# Designing a minibinder against mycothiol acetyltransferase

The surface covered by this binder lies at the N-terminal end of mycothiol acetyltransferase from Actinomycetes. It takes in the first residues of the chain, the strand that follows, and a nearby loop and helix. A strand of the 72-residue minibinder runs alongside the target's strand, joined to it by backbone hydrogen bonds.

Target sequence: MRAGIVVESSPVLDLGEVTALYRAVGWTAYADDVATLEAALAGSSRVVAARRDGRLVGLARVISDGATICYLQDVLVHPDAQRAGVGRALVLSALEPYAAVRQKVLLTDDEPGQRAFYESLGYRETRDHDAGSLRAFVRFDS

Starting binder sequence: DKDVVAFIERKGGTVIITVGAIDREFSLSNPEDREVFEELVEDAREIAEKYGLTVDVDYENKTITLSPRDLR

Modelled complex:
Amino acid sequence: MRAGIVVESSPVLDLGEVTALYRAVGWTAYADDVATLEAALAGSSRVVAARRDGRLVGLARVISDGATICYLQDVLVHPDAQRAGVGRALVLSALEPYAAVRQKVLLTDDEPGQRAFYESLGYRETRDHDAGSLRAFVRFDS
Amino acid sequence: DKDVVAFIERKGGTVIITVGAIDREFSLSNPEDREVFEELVEDAREIAEKYGLTVDVDYENKTITLSPRDLR
Repeated sequence: MRAGIVVESSPVLDLGEVTALYRAVGWTAYADDVATLEAALAGSSRVVAARRDGRLVGLARVISDGATICYLQDVLVHPDAQRAGVGRALVLSALEPYAAVRQKVLLTDDEPGQRAFYESLGYRETRDHDAGSLRAFVRFDS
Repeated sequence: DKDVVAFIERKGGTVIITVGAIDREFSLSNPEDREVFEELVEDAREIAEKYGLTVDVDYENKTITLSPRDLR
């Protein structure tokens, strides 16, 4: 049997399968606002996708200047493919060209396992960095 | 095998395929891993012949590179 998972940079994605993935992970607002989702993917510096048996089971995207900061966004793994290492493979592929970029940033919700997952990839919560001297500020405009 | 991963990178007409595994080493001394890698190499050679591409196979790094001919 060939590789069980294929992770591809610059994937050719059907919008139907992308919206289905966003809906399956519970990100329904994005799935229902297709124009915004298309714009987000097109505006990303890098998009990677994971497939199993030809089916889209994961996606990750990066926003970066290629030099100083790399923001990891929308790491999605279909519920049927969780615990098969797809998330880690997606992040490794998404970040591969940015190894020399020093500042790596993401935002994630407080779901079980998210902390351990990103810590296993070398991330730290800002409160744990440099004796808690780092602060993050966010604003969400409705 | 489910834990075998093919990483495909596309750069300027060149396709780079690196083969690995999740949570273990992908090793060509393992007969099952070698069979998967050799099948991917065979597929790459068929594609390269069809589209007039050059194939480079790096067994040490488990990487297959398909590139356009005459890259000047």

All structures and changes in binding described here come from computation, not from experiment. Each trial mutates the template, meaning the best design so far, and is compared with it.

## Trial 1: Ile8Ser

Binder Ile8, in the first strand, packs against target Val6 and Glu8, while its backbone hydrogen-bonds to target Val7 and Ser9. What happens with a small polar residue here?

Prediction: The variant scores far below the template, and no reliable complex emerges. Serine probably gives up both the hydrophobic packing and isoleucine's preference for strands.

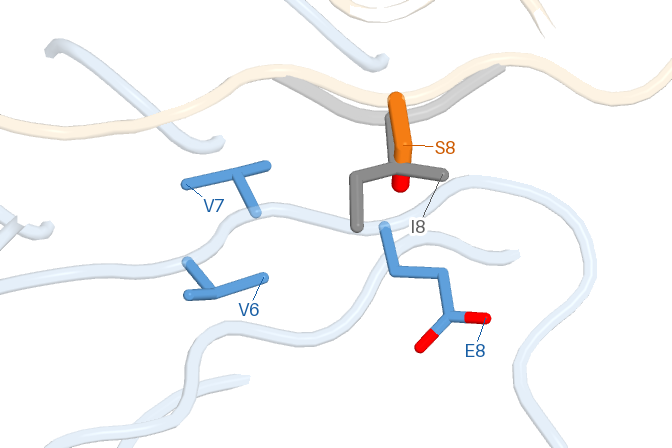
Ile8Ser overlaid on the template's pose near target Val6, Val7 and Glu8, with the old side chain gray, the new one orange and target residues blue. Only one of the repeated predictions is pictured each time, with dashes for its possible hydrogen bonds; the description keeps to bonds found in a majority of the models.

## Trial 2: Val4Ile

Binder Val4, early in the same strand, rests on target Ala3 and forms backbone hydrogen bonds with target Gly4 and Ile5. Does an extra methyl group matter?

Prediction: The mutation is predicted to be harmless, but is not kept. Isoleucine makes the same contacts, so either branched side chain seems to serve.

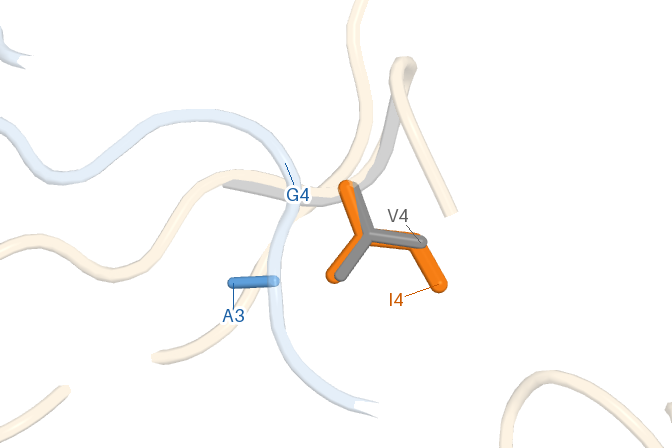
Val4Ile beside target Ala3 and Gly4.

## Trial 3: Lys2His

Binder Lys2, in the opening loop, only grazes target Gly4 and Ile5. How does histidine compare?

Prediction: It ranks about level, and the template stays. Histidine merely brushes target Gly4, suggesting that neither side chain contributes much.

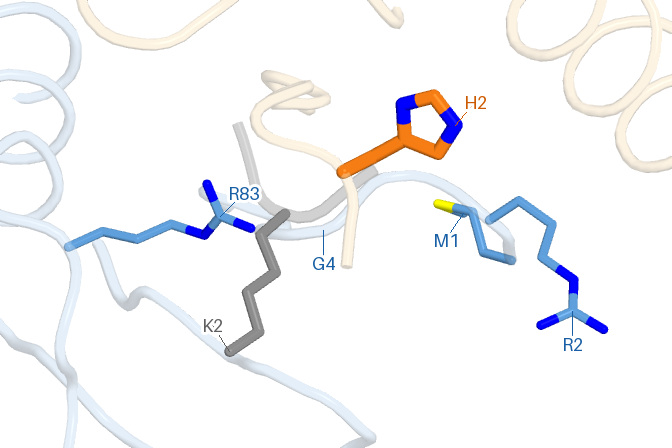
Lys2His with target Met1, Arg2, Gly4 and Arg83.

## Trial 4: Asp1Gly + Ile8Thr

Binder Asp1 makes a backbone hydrogen bond with target Gly4, and Ile8 lies against target Val6 and Glu8. What follows from changing both?

Prediction: The pair ranks worse and is dropped. Gly1 loses the hydrogen bond. Thr8 keeps the strand pairing and adds a bond to the backbone of target Val7, but the packing disappears, as does binder Arg10's salt bridge to target Glu8. As with serine, lost hydrophobic contact is a plausible cause, though Gly1 may share responsibility.

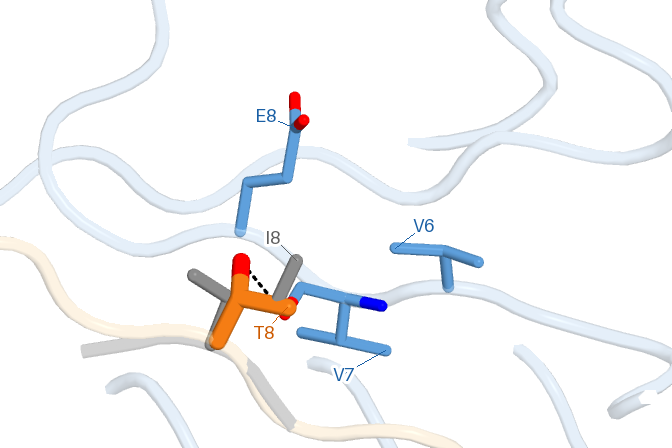
Ile8Thr with target Val6, Val7 and Glu8.

## Trial 5: Ala6Asp

Binder Ala6 sits mid-strand, its backbone bonded to target Ile5 and Val7. What does a negative charge do here?

Prediction: The design is predicted to bind far more weakly, with no dependable pose. Aspartate is a poor strand former, and its charge would probably be costly among nonpolar neighbours.

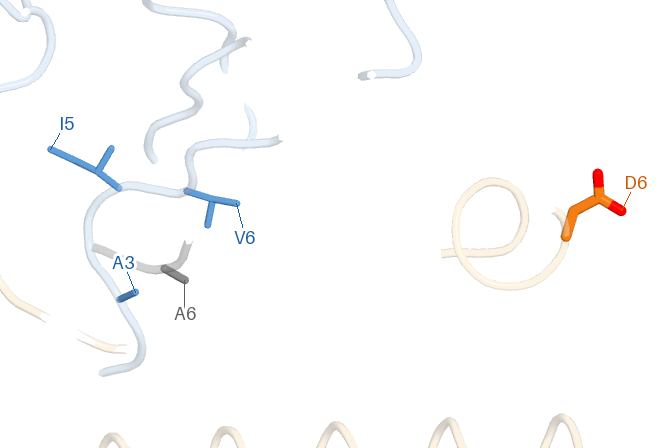
Ala6Asp overlaid on the template's pose near target Ala3, Ile5 and Val6.

## Trial 6: Ile22Phe + Asp43Glu

Binder Ile22, in a loop, packs against target Ala84 and Gly85. Asp43, in the binder's first helix, forms a salt bridge with target Arg2. How do larger side chains fare?

Prediction: This variant scores below the template. Phe22 reaches further, adding target Ile5, Val86 and Ala89, but binder Val5 loses its contact with target Ile5, and Glu43 makes no salt bridge. The ring may crowd the strand, or the lost charge pair may be the cost.

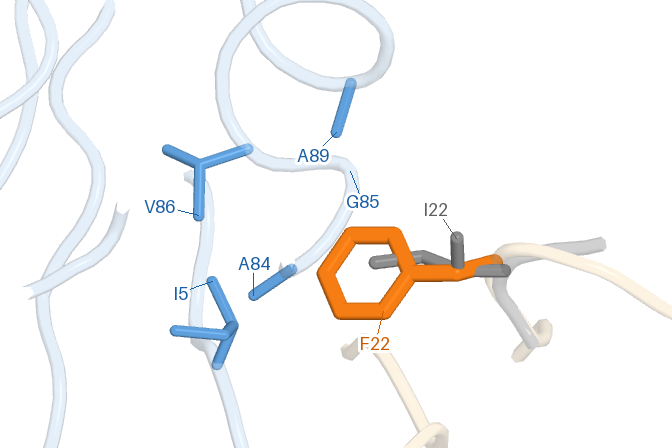
Ile22Phe with target Ile5, Ala84, Gly85, Val86 and Ala89.

## Trial 7: Lys2Pro + Ala6Leu + Leu40Asn

Binder Lys2 and the helix residue Leu40 hardly touch the target, Leu40 just reaching target Arg2. Ala6 pairs through its backbone alone. What do these mutations do together?

Prediction: The combination is predicted to be helpful and becomes the template. Leu6 keeps the pairing and packs against target Met1, Ala3 and Val6. Asn40 contacts target Met1 and Arg2 and hydrogen-bonds to the latter's backbone, while Pro2 stays peripheral. Binder Ile17 and Asp43 also engage target Met1, although binder Val36 leaves target Arg2. Fuller burial of the target's N-terminus may explain the gain, but no single mutation can be credited.

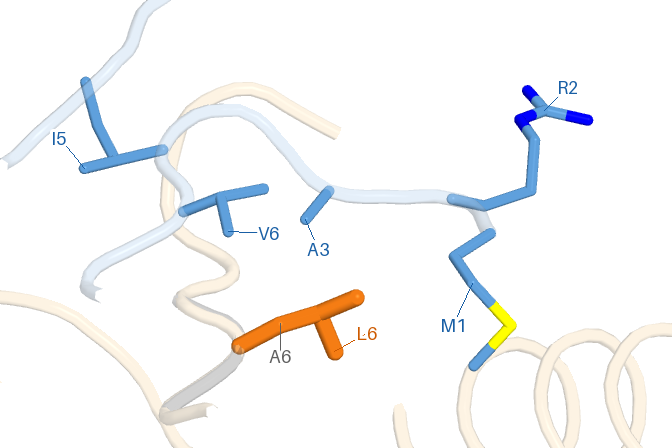
Ala6Leu with target Met1, Arg2, Ala3, Ile5 and Val6.

## Trial 8: Leu6Met

Binder Leu6 now touches target Met1, Ala3 and Val6. How does an unbranched hydrophobic side chain compare?

Prediction: The two score about the same, and leucine stays. Methionine keeps the backbone bonds and the packing on target Met1 and Ala3, so the missing contact with target Val6 appears to cost little.

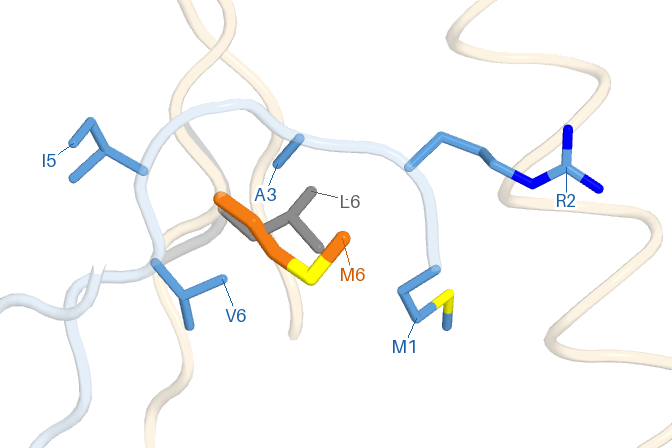
Leu6Met with target Met1, Arg2, Ala3, Ile5 and Val6.

## Trial 9: Asn40Leu

Binder Asn40 lies against target Met1 and Arg2 and bonds to the backbone of Arg2. What happens when leucine returns?

Prediction: The reversal is predicted to be harmless, though the template keeps Asn40. Leu40 packs only on target Arg2, and binder Leu6 and Ile17 lose touch with target Met1, as does Asp43's hydrogen bond. Those contacts therefore seem dispensable, which points toward Leu6 or Pro2 as the source of the earlier gain.

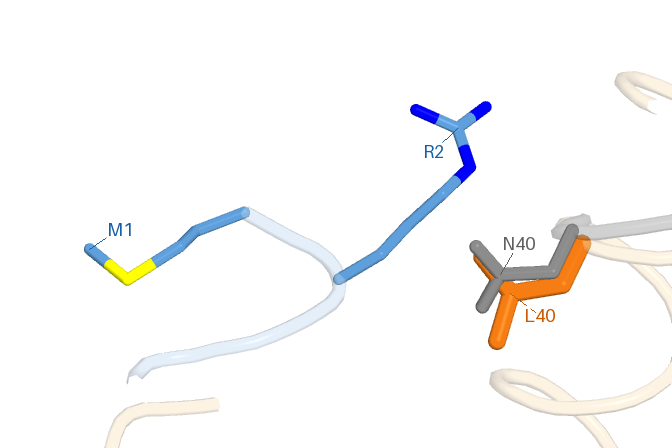
Asn40Leu beside target Met1 and Arg2.

## Trial 10: Val5Glu + Glu9Pro + Asn40Asp

Binder Val5 packs against target Ile5, and Asn40 contacts target Met1 and Arg2. Binder Glu9, further along the first strand, hydrogen-bonds to target Ser9 and forms a salt bridge with target Arg46. What is the combined effect?

Prediction: The variant ranks far worse, and no convincing complex is found. Proline tends to disrupt strands and removes the salt bridge, while Glu5 puts charge at a hydrophobic contact. Either could be responsible, and the part played by Asp40 is unknown.

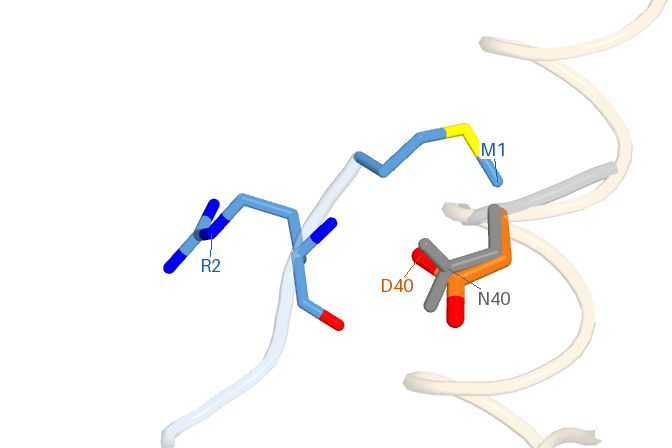
Asn40Asp overlaid on the template's pose near target Met1 and Arg2.

## Trial 11: Ile22Leu

In the current template, binder Ile22 touches target Ile5 and Gly85. Does moving the side chain's branch point matter?

Prediction: The variant is predicted to bind more tightly and takes over as the template. Leu22 packs against target Gly85 and Val86, and neighbouring binder Asp23 gains a hydrogen bond to the backbone of Gly85. Leucine's shape probably seats the loop better at the start of the target's helix.

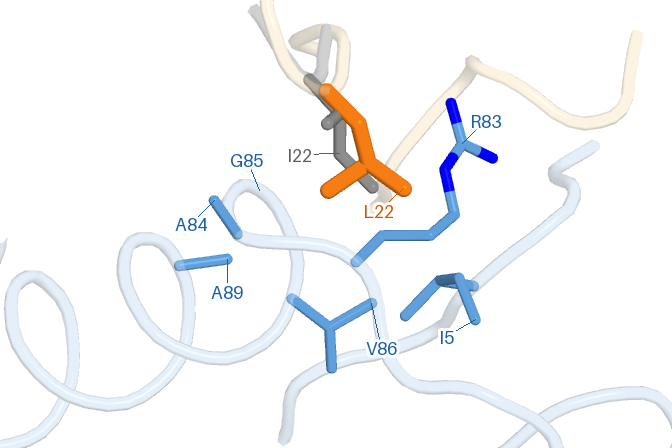
Ile22Leu with target Ile5, Arg83, Ala84, Gly85, Val86 and Ala89.

## Trial 12: Val4Ile + Glu9Asp

Binder Val4 rests on target Ala3. Binder Glu9 bonds to target Ser9 and Arg46, but also lies near the like charge of target Glu96. What comes of enlarging one and shortening the other?

Prediction: The pair scores above the template and replaces it. Both positions keep their contacts, and Asp9 remains near target Glu96. Elsewhere, binder Asp1 gains packing and a salt bridge with target Arg2, and binder Val36 touches that arginine again. Val4Ile alone made no difference on an earlier template, which hints at Asp9, but the local contacts do not explain the gain.

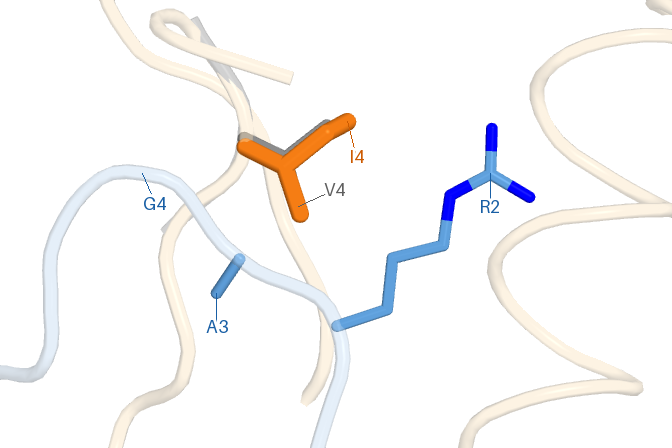
Val4Ile with target Arg2, Ala3 and Gly4.

## Trial 13: Leu22Phe + Asp43Val

Binder Leu22 sits on target Gly85 and Val86, while Asp43 packs on target Met1 and bonds to its backbone. How do an aromatic ring and a nonpolar helix residue fare?

Prediction: Together they are predicted to be very harmful. Phe22 adds contact with target Ile5, but binder Asp23 loses its bond to target Gly85. Val43 still touches target Met1 but cannot form the side-chain hydrogen bond. Both Phe22 variants also replace Asp43, so a poorly fitting ring cannot be separated from the loss of aspartate.

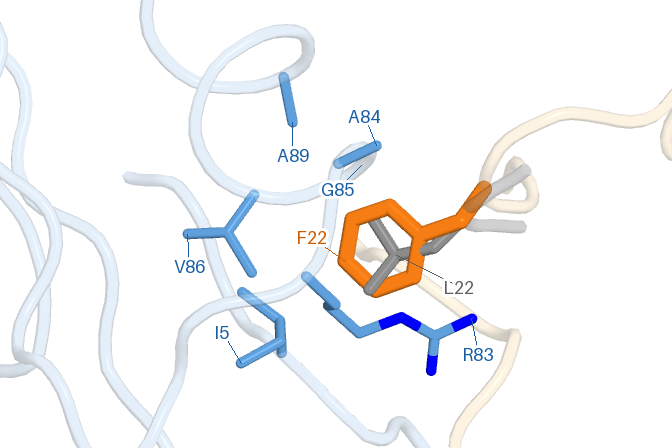
Leu22Phe with target Ile5, Arg83, Ala84, Gly85, Val86 and Ala89.

## Trial 14: Lys11Ile + Asp70Ser

Neither binder Lys11, in the first strand, nor Asp70, in a loop near the C-terminus, has a lasting contact with the target. Does changing them have any effect?

Prediction: The design ranks worse. The new residues also stay clear of the target, yet binder Asp1 and Val36 lose target Arg2, while binder Asp23 gains contact with target Ala84. Any effect is presumably indirect, and the contacts do not show how it arises.

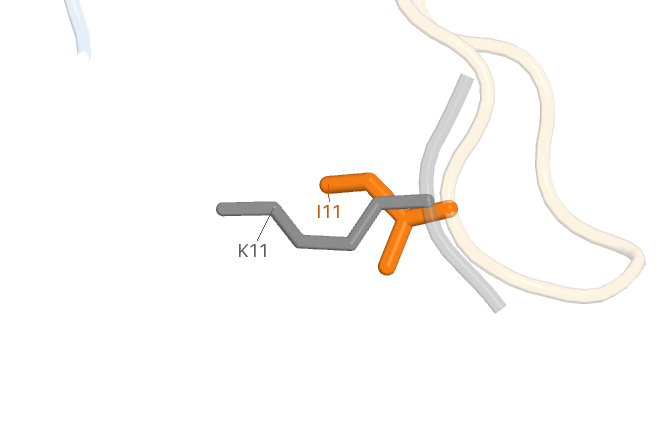
Lys11Ile, with no target residue near enough to be drawn.

## Trial 15: Asp9Asn + Asp23Thr

Binder Asp9 bonds to target Ser9 and Arg46, close to target Glu96. Binder Asp23 hydrogen-bonds to the backbone of target Gly85. What happens when both become neutral?

Prediction: The variant scores far below the template and yields no trustworthy pose. Asparagine would ease repulsion from target Glu96 but cannot form the salt bridge with Arg46. That loss is a likely cause, although Thr23 may contribute.

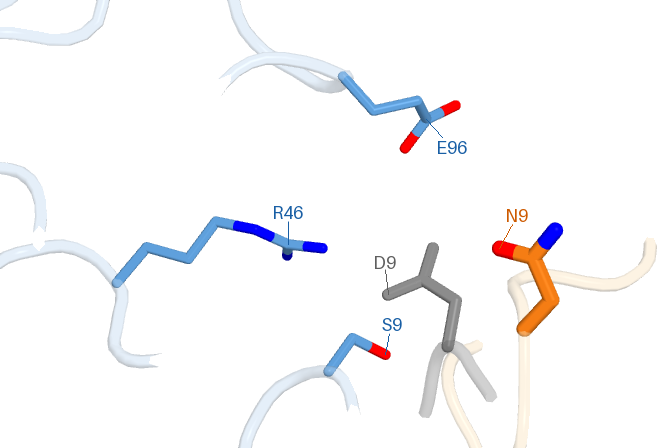
Asp9Asn with target Ser9, Arg46 and Glu96.

## Trial 16: Asp23Gly

Binder Asp23 holds its loop to target Gly85 through a hydrogen bond. What does removing the side chain do?

Prediction: The ranking is essentially unchanged, and the template stands. Gly23 has no steady target contact, while binder Val5 picks up target Val7 and binder Leu22 picks up target Ile5. The hydrogen bond seems expendable, which makes Asp9Asn the stronger suspect in trial 15.

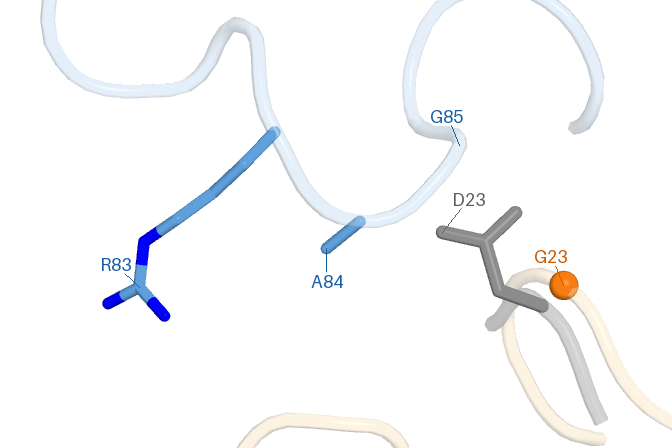
Asp23Gly with target Arg83, Ala84 and Gly85.

## What this target wants from a binder

The best design is the template from trial 12, carrying Lys2Pro + Val4Ile + Ala6Leu + Glu9Asp + Ile22Leu + Leu40Asn. It ranks far better than the starting binder, and its interface is predicted with confidence.

Final binder sequence: DPDIVLFIDRKGGTVIITVGALDREFSLSNPEDREVFEENVEDAREIAEKYGLTVDVDYENKTITLSPRDLR

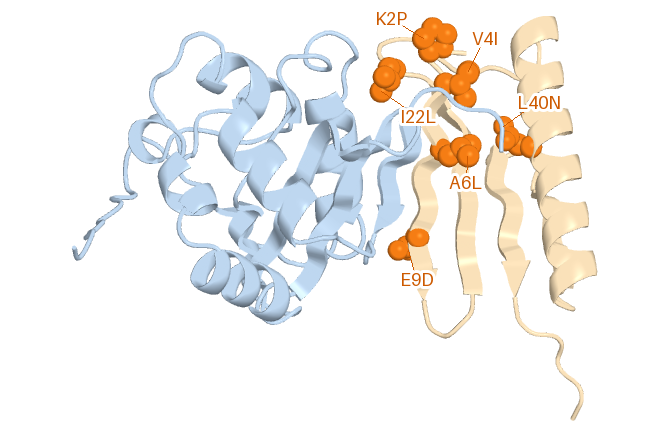
The final complex, with the target pale blue, the binder pale orange and side chains that differ from the start shown as orange spheres.

Above all, the predictions favor a binder strand that pairs with target Gly4 through Ser9 and carries hydrophobic side chains. On the binder, that means valine or isoleucine at position 4, valine at 5, leucine or methionine at 6 and isoleucine at 8. Binder Phe7, never varied, packs against target Val7, Ala89 and Ser93.

Charge pairs flank this stretch. The predictions favor an acid at binder position 9 facing target Arg46, with aspartate in the best design. Binder Arg10 pairs with target Glu8, and binder Asp1 and Glu39 with target Arg2. Leucine is preferred at binder position 22, against target Gly85 and Val86, and Asp43 seems worth keeping beside the target's N-terminus. Binder positions 2, 23 and 40 tolerate some variation.

The predictions argue against aspartate at binder position 6 and small polar residues at 8. Less certainly, because these came with other mutations, they disfavor glutamate at 5, proline or asparagine at 9, and phenylalanine at 22.